# Side-chain choices in a minibinder for a GNAT acetyltransferase

The target is a GNAT family N-acetyltransferase from Gammaproteobacteria: MIKIRKYEESDASELWELFYHTVRNVNRRDYSQEQVEAWAPDNFDCEIWKNKLNAISPFIAEIEGVIVGYADLQESGLIDHFFCHHDYQGKGVAHCLMEHVFKVGTSRGITKYYSEVSITARPFYEKFGFKIVKEQSIEVRGQKLQNFVMEKFS

The starting design is a 93-residue minibinder: MKVKVNLSKATLDQIKKLEAYKDKSDEEIVSLVKKYAQEALDMYLASGDLNAVKQSPSTSLVFKVKKENGKLFVVGYIWFSFMPFDEFIIPVQ

Computed backbone of the complex, before any changes:
Amino acid sequence: MIKIRKYEESDASELWELFYHTVRNVNRRDYSQEQVEAWAPDNFDCEIWKNKLNAISPFIAEIEGVIVGYADLQESGLIDHFFCHHDYQGKGVAHCLMEHVFKVGTSRGITKYYSEVSITARPFYEKFGFKIVKEQSIEVRGQKLQNFVMEKFS
Amino acid sequence: MKVKVNLSKATLDQIKKLEAYKDKSDEEIVSLVKKYAQEALDMYLASGDLNAVKQSPSTSLVFKVKKENGKLFVVGYIWFSFMPFDEFIIPVQ
């Protein structure tokens, strides 16, 4: 059973591990090794990571006490982060998180959702009714990483 | 002690890709970076805490003091949504 709860600051290091291994093992399907290393580098500053998570305050998905994914929703309709544990792919975690995002968004009166979406995540966002509005390339640590700005109106 | 902000064209171009900064002039961006970087420095000077972080309101610019070989500087980080970020160095004088 997938349980959704609120982020707590003590989750930050476990969420880094989830982010790091998901980027390097799942996004590697669509990005080169050099690109995923630039995206999720070794020795990233944990205080900066923690402050980012504190600021976006994501929803945490758990299975039997194990964190299996996280996603946020900002008041503007932005989904800043959306990641599912690399060992829990295909188990409905992403679906559960997105349904929770929409449940919260509806209660907040959000009518437009948007996100910067990886090549890997694009088909998932399309299934939930997001449409591409812009392709973009972001340079990070000497690598160019393609993503898509996607929007959904509800 | 004061930060000395002189952003490269490459750094300015990266900052302008951020939604919060895309419509700002170079001069406005330099002014905001100076403000936030100075706040990070002032937080360190008040506390001695190198772990202190200053984030811009949108959270897409982040600043932290570093100390190397007895010298202080501020590192600025440009945070794109789900993709981490270039960093840039801001001297202290």
């Amino acid at each position: 059973m997938i349980k959704i709860r609120k982020y707590e600051e003590s989750d930050a290091s476990e969420l880094w591990e989830l982010f790091y291994h998901t980027v390097r093992n799942v996004n590697r399907r669509d990005y080169s090794q050099e690109q995923v290393e630039a995206w999720a580098p070794d020795n990233f500053d944990c205080e900066i990571w923690k402050n980012k998570l504190n600021a976006i305050s994501p929803f945490i998905a758990e299975i039997e006490g194990v964190i299996v994914g996280y996603a946020d929703l900002q008041e503007s309709g932005l989904i800043d982060h959306f990641f599912c544990h690399h060992d829990y792919q295909g188990k409905g975690v992403a679906h559960c998180l997105m349904e929770h995002v929409f449940k919260v968004g509806t209660s907040r009166g959000i009518t437009k959702y948007y996100s910067e979406v990886s090549i890997t995540a694009r088909p998932f966002y399309e299934k939930f009714g997001f449409k591409i509005v812009k392709e973009q390339s972001i340079e990070v640590r000497g690598q160019k990483l393609q993503n898509f700005v996607m929007e959904k109106f509800s | 002690m004061k930060v000395k902000v002189n952003l490269s064209k490459a750094t300015l171009d990266q900052i302008k890709k951020l939604e919060a900064y895309k419509d700002k002039s170079d001069e406005e961006i330099v002014s905001l970076v100076k403000k936030y970087a100075q706040e990070a420095l002032d937080m360190y000077l008040a506390s001695g805490d190198l772990n202190a972080v200053k984030q811009s309101p949108s959270t897409s610019l982040v600043f932290k003091v570093k100390k190397e070989n007895g010298k202080l500087f501020v590192v600025g980080y440009i945070w794109f949504s789900f993709m981490p970020f270039d960093e840039f160095i801001i001297p202290v004088q």

The site offers a nonpolar patch made of target F19, W39, F44, I48 and W49, with the acidic D45 and E47 nearby. It also includes target D80 to F83, E116, and a stretch from I138 to R141. Binder residues 79 to 86, which span two strands and the loop between them, supply much of the contact.

Every structure and outcome here is computed, and nothing has been measured. Each variant is made from the running best, initially the starting design, and compared with it.

## F to I at position 82

Binder F82, in the loop, touches target W39, F83, E116, V117, S118 and N147, and its backbone hydrogen-bonds to W39. The isoleucine variant is predicted to bind about as well. I82 keeps the backbone bond and the contacts with target W39, F83 and S118, suggesting that the ring's extra reach adds little. The starting design stays.

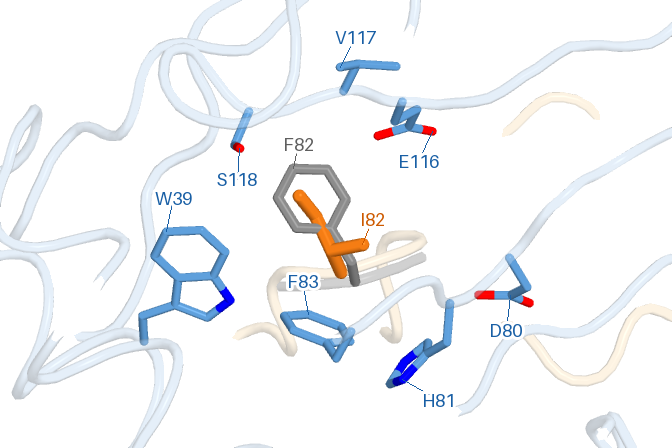
F to I at position 82 near target W39, F83, E116 and S118, with the old side chain gray, the new one orange and target residues blue. These views use one predicted model apiece and draw its polar contacts as dashes; the text goes by what most predictions agree on, which may be fewer bonds.

## D to L at position 86

Binder D86, in the third strand, hydrogen-bonds to the backbone of target R141. In the model, leucine leaves the stability of the complex about unchanged. L86 finds no steady partner, so that bond appears dispensable in this setting. The mutation is not kept.

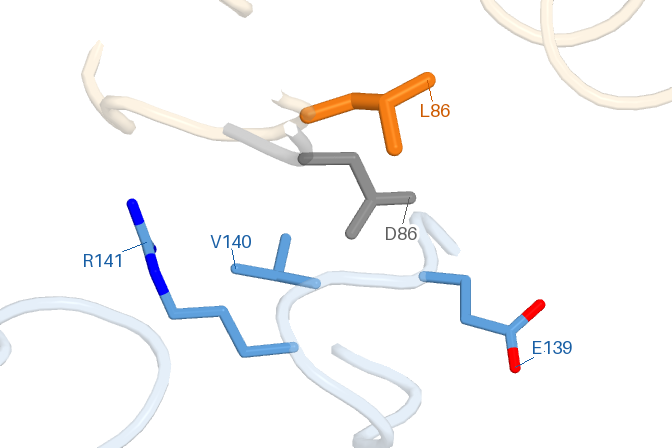
D to L at position 86, with target E139, V140 and R141.

## K to N at position 17

Binder K17, in the first helix, only grazes target S137 and I138. The asparagine variant is predicted to be an equally effective binder. N17 makes no lasting contact, but there is probably little to lose here. The running best is unchanged.

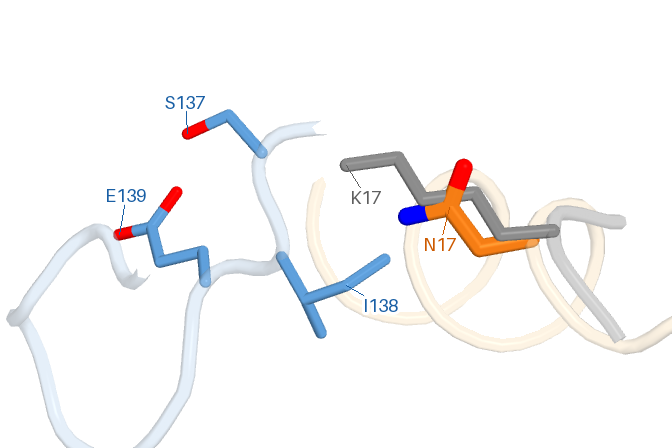
K to N at position 17, with target S137, I138 and E139.

## K to M at position 64 and M to F at position 83

Binder K64, in the first strand, forms a salt bridge with target D45 and lies against I48. Binder M83, in the third strand, touches target W39 and L145. Relative to the running best, the pair is expected to bind far worse and is dropped. The model cannot place this binder reliably, leaving no contacts to interpret. The lost charge, the bulkier ring or both could be responsible.

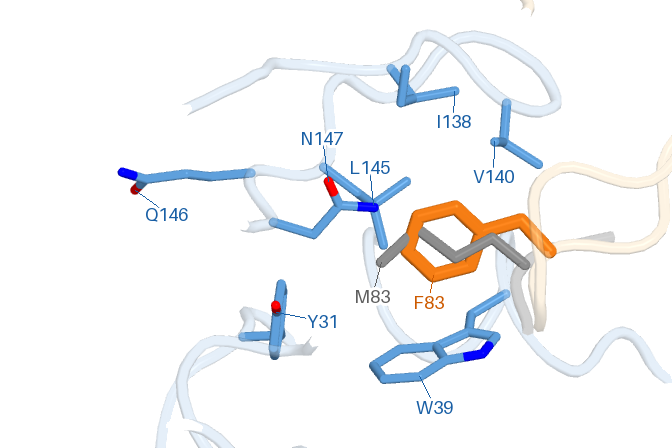
M to F at position 83, with target Y31, W39, I138 and L145.

## F to N at position 82

Binder F82 rests its ring among target residues that include W39, F83 and E116. The asparagine variant is predicted to bind better and becomes the running best.

N82 keeps the backbone bond to target W39, gains a backbone-to-backbone bond with target D80, and hydrogen-bonds to the backbones of target F82 and E116. An amide can satisfy polar backbone groups that neither a phenylalanine nor an isoleucine side chain can, which may explain why it outranks both.

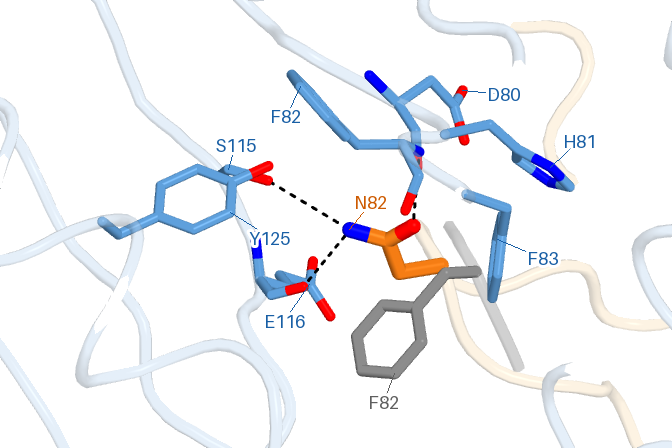
F to N at binder position 82, with target D80, H81, F82, F83 and E116.

## S to P at position 81

Binder S81, in the same loop, touches target D80 and E116 and hydrogen-bonds to the D80 backbone. Proline greatly stabilizes the modelled complex and is carried forward. P81 gives up the hydrogen bond, keeps both neighbors and also reaches target L78. Because proline restricts the backbone, it may hold the loop in a shape suited to binding while adding nonpolar contact.

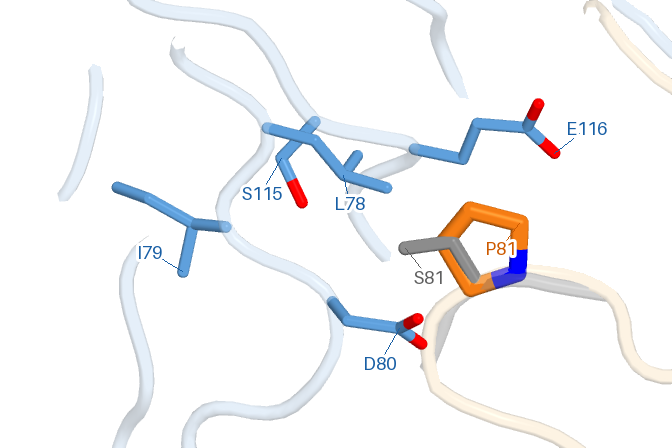
S to P at position 81, with target L78, D80 and E116.

## A to R at position 10

Binder A10, in the first helix, has no steady contact with the target. The arginine variant is computed to be about as strong a binder and is not adopted. R10 lies against target E139 and forms a salt bridge with it. Such a bridge may only just repay the cost of shedding water and ordering a long side chain.

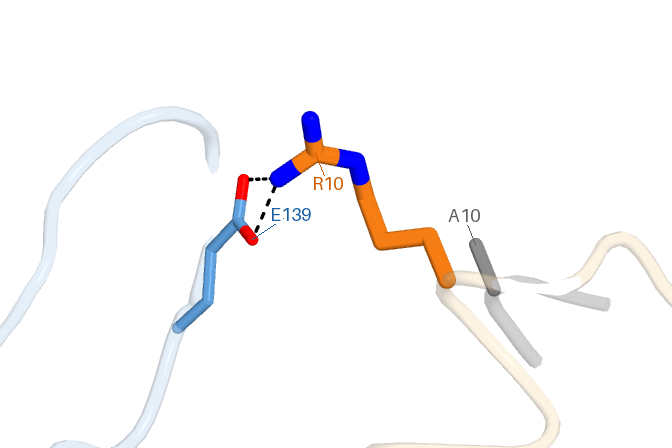
A to R at position 10, with target E139.

## K to S at position 17

In the current running best, binder K17 hydrogen-bonds to the backbone of target S137. The serine variant is expected to bind worse, so lysine stays. S17 merely brushes target I138, and binder V53 and K64 lose some packing. Unlike the earlier asparagine mutation, this one removes an established hydrogen bond, which could explain the different outcomes.

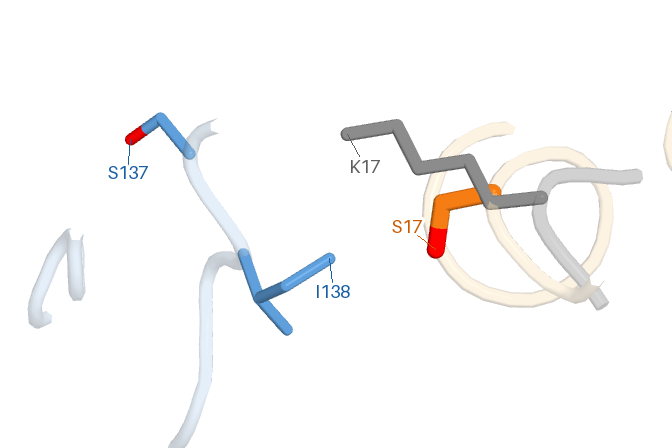
K to S at position 17, with target S137 and I138.

## K to H at position 64

Binder K64 pairs its charge with target D45 and leans on I48. The histidine variant is predicted to bind far worse and is discarded. H64 retains only the I48 contact. Histidine is shorter and mostly uncharged at neutral pH, so the lost salt bridge is the likely cause. A new bridge from binder K66 to target D45 apparently cannot compensate.

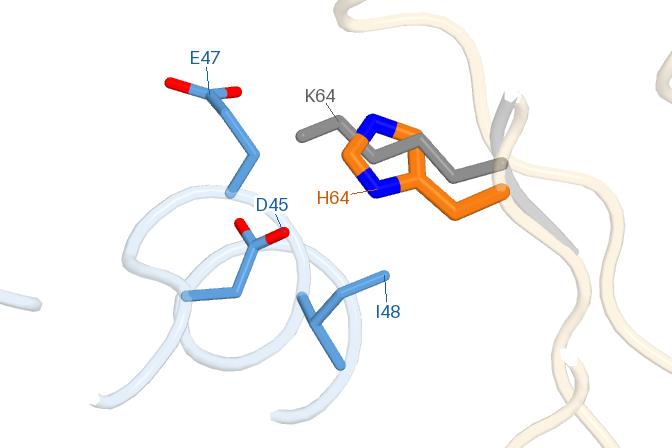
K to H at position 64, with target D45, E47 and I48.

## T to W at position 59 and K to R at position 64

Binder T59, in a loop, touches target A55, while binder K64 engages target D45 and I48. Together the mutations destabilize the predicted complex, and neither is kept. W59 touches target A55 and Q74, and R64 preserves the salt bridge while also reaching target E47. These added contacts do not explain the decline, and neither mutation can be singled out.

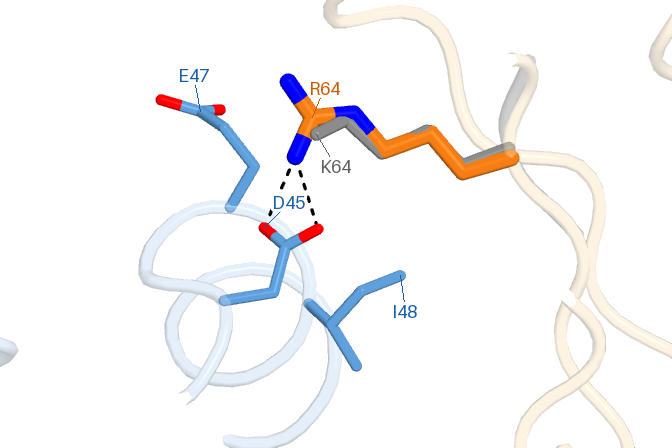
K to R at position 64, with target D45, E47 and I48.

## A to R at position 10 and P to G at position 84

Binder A10 has no steady partner. Binder P84, in the third strand, sits against target F19, W39 and F44, with a backbone hydrogen bond to R141. This variant is a stronger binder in the prediction, and both mutations are carried forward.

R10 again bridges to target E139, while G84 only skims target F19 and W39. Binder M83 gains contact with target Y31 and S118, and binder F80 with target V140. Since R10 alone makes little difference to the same design, glycine probably matters, by itself or together with arginine. Its flexibility may let neighboring residues settle closer.

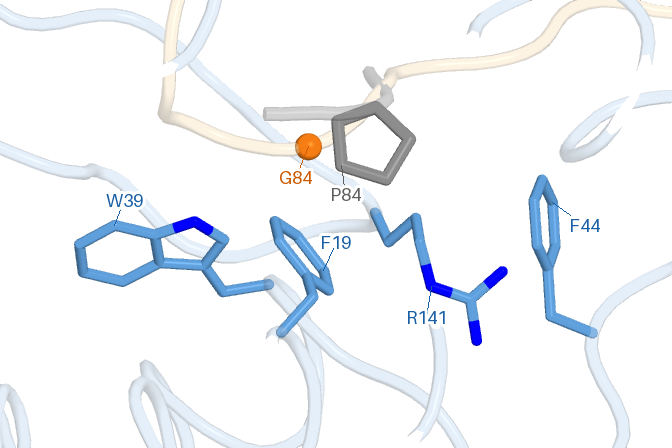
P to G at position 84, with target F19, W39, F44 and R141.

## M to L at position 83 and D to L at position 86

Binder M83 now touches target Y31, W39, S118, I138, L145 and N147. Binder D86 contacts target V140 and hydrogen-bonds to the R141 backbone. Relative to the running best, the pair is expected to bind worse and is set aside.

L83 reaches only target W39 and I138, L86 has just glancing contacts, and binder Q14 loses its hold on target E139. Branched leucine may fit position 83 less well than flexible methionine. However, the earlier neutral result for L86 comes from a different background, so either mutation could contribute.

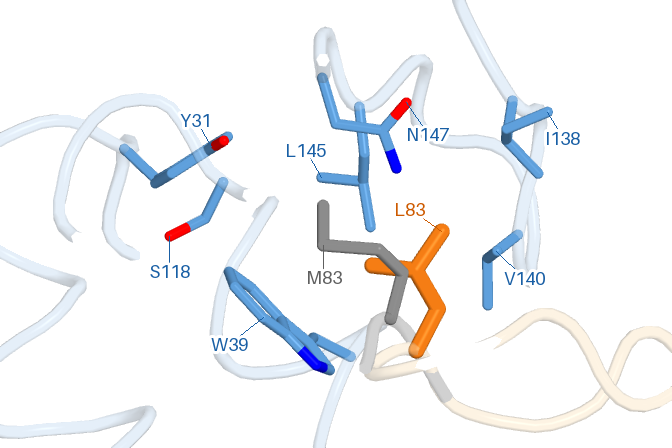
M to L at position 83, with target Y31, W39, S118, I138, L145 and N147.

## F to D at position 85

Binder F85, in the third strand, lies against target P41, F44 and R141. The aspartate variant is predicted to bind better and becomes the running best. D85 still touches target F44 and gains both a salt bridge and a backbone hydrogen bond with R141. Complementing the arginine's charge seems worth more than covering it with a ring.

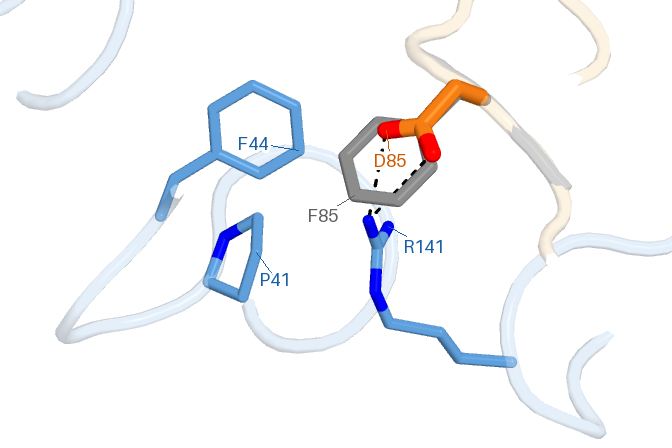
F to D at position 85, with target P41, F44 and R141.

## D to T at position 86

Binder D86 now makes only faint contact with target E139, V140 and R141. Threonine destabilizes the computed complex, so aspartate remains. T86 has the same faint contacts, which leaves the result unexplained locally. Binder M83 loses contact with target Y31 and I138, hinting at an indirect effect along the strand.

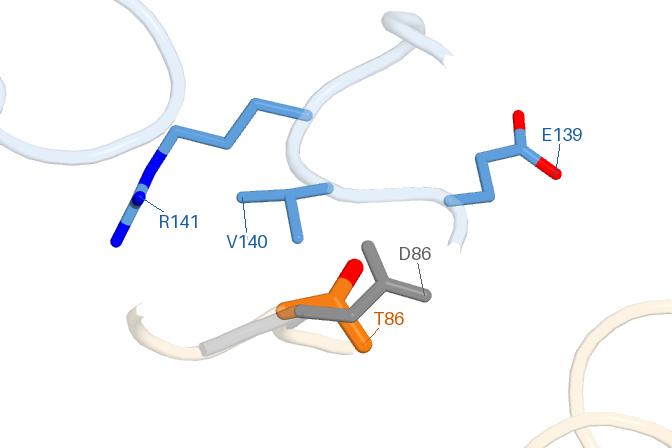
D to T at position 86, with target E139, V140 and R141.

## Y to M at position 77

Binder Y77, in the second strand, rests on target I48. The methionine variant is modelled as a weaker binder and is not kept. M77 still touches I48, but binder V53, Q55 and T59 lose contacts while binder K17 gains some. The rigid ring may help set how the binder sits on the target.

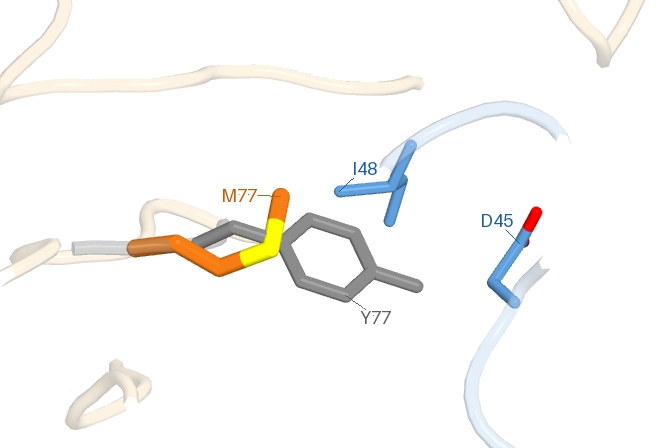
Y to M at position 77, with target D45 and I48.

## Q to I at position 14

Binder Q14, in the first helix, touches target E139 and hydrogen-bonds to its backbone. Relative to the running best, the isoleucine variant is expected to bind worse, so glutamine stays. I14 keeps the contact, but its nonpolar side chain cannot make the hydrogen bond, a plausible reason for the loss.

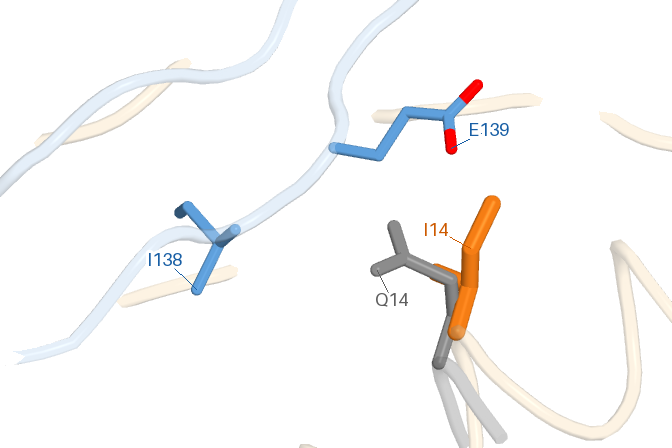
Q to I at position 14, with target I138 and E139.

## Q to Y at position 55 and D to H at position 86

Binder Q55, in a loop, hydrogen-bonds to target N51, while binder D86 grazes target E139 to R141. The variant is predicted to bind worse and is dropped. Y55 bonds to and lies against target N51, and H86 bonds to the backbone of target E139. Binder M83 loses target Y31, but the contacts give no clear cause, and the two mutations cannot be separated.

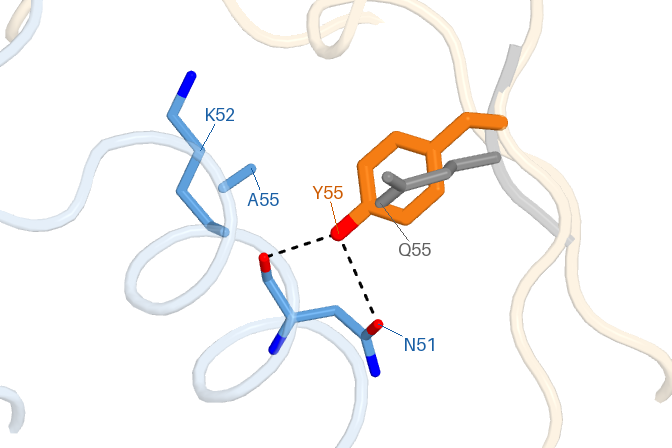
Q to Y at position 55, with target N51, K52 and A55.

## The overall best design

The best design carries R10, P81, N82, G84 and D85, and is predicted to bind far better than the start, with a confidently modelled interface.

Its sequence is: MKVKVNLSKRTLDQIKKLEAYKDKSDEEIVSLVKKYAQEALDMYLASGDLNAVKQSPSTSLVFKVKKENGKLFVVGYIWFPNMGDDEFIIPVQ

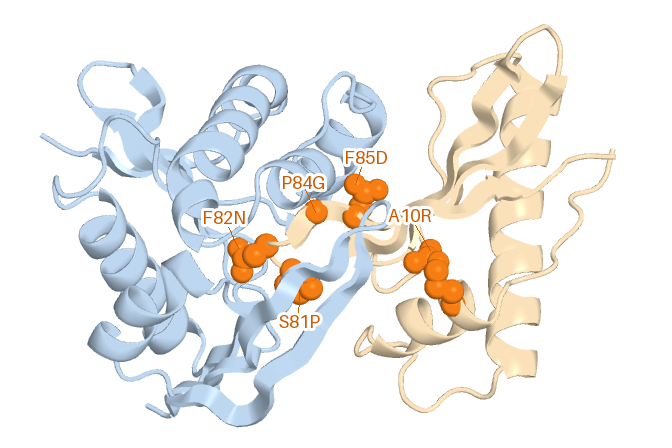
The whole final complex, with the target pale blue, the binder pale orange and side chains that differ from the start as orange spheres.

## What this target wants from a binder

The predictions favor an interface centered on binder positions 79 to 85. W79, never varied here, covers target F44, I48 and W49. Position 81 favors rigid proline, and 82 a small amide that bonds to the target backbone. Flexible methionine suits 83, glycine suits 84 when accompanied by R10, and an acid at 85 complements target R141.

Around this center, the models favor lysine at 64 opposite target D45, tyrosine at 77 against target I48, and side chains at 14 and 17 that hydrogen-bond to the backbones of target E139 and S137.

The predictions argue most strongly against losing the positive charge at 64. They also advise caution at 83, where both replacements appear in poorer double variants, and at 86, where no variant improves on aspartate. Extra contacts alone are a poor reason to keep a mutation, since several variants gain them with no gain in predicted binding.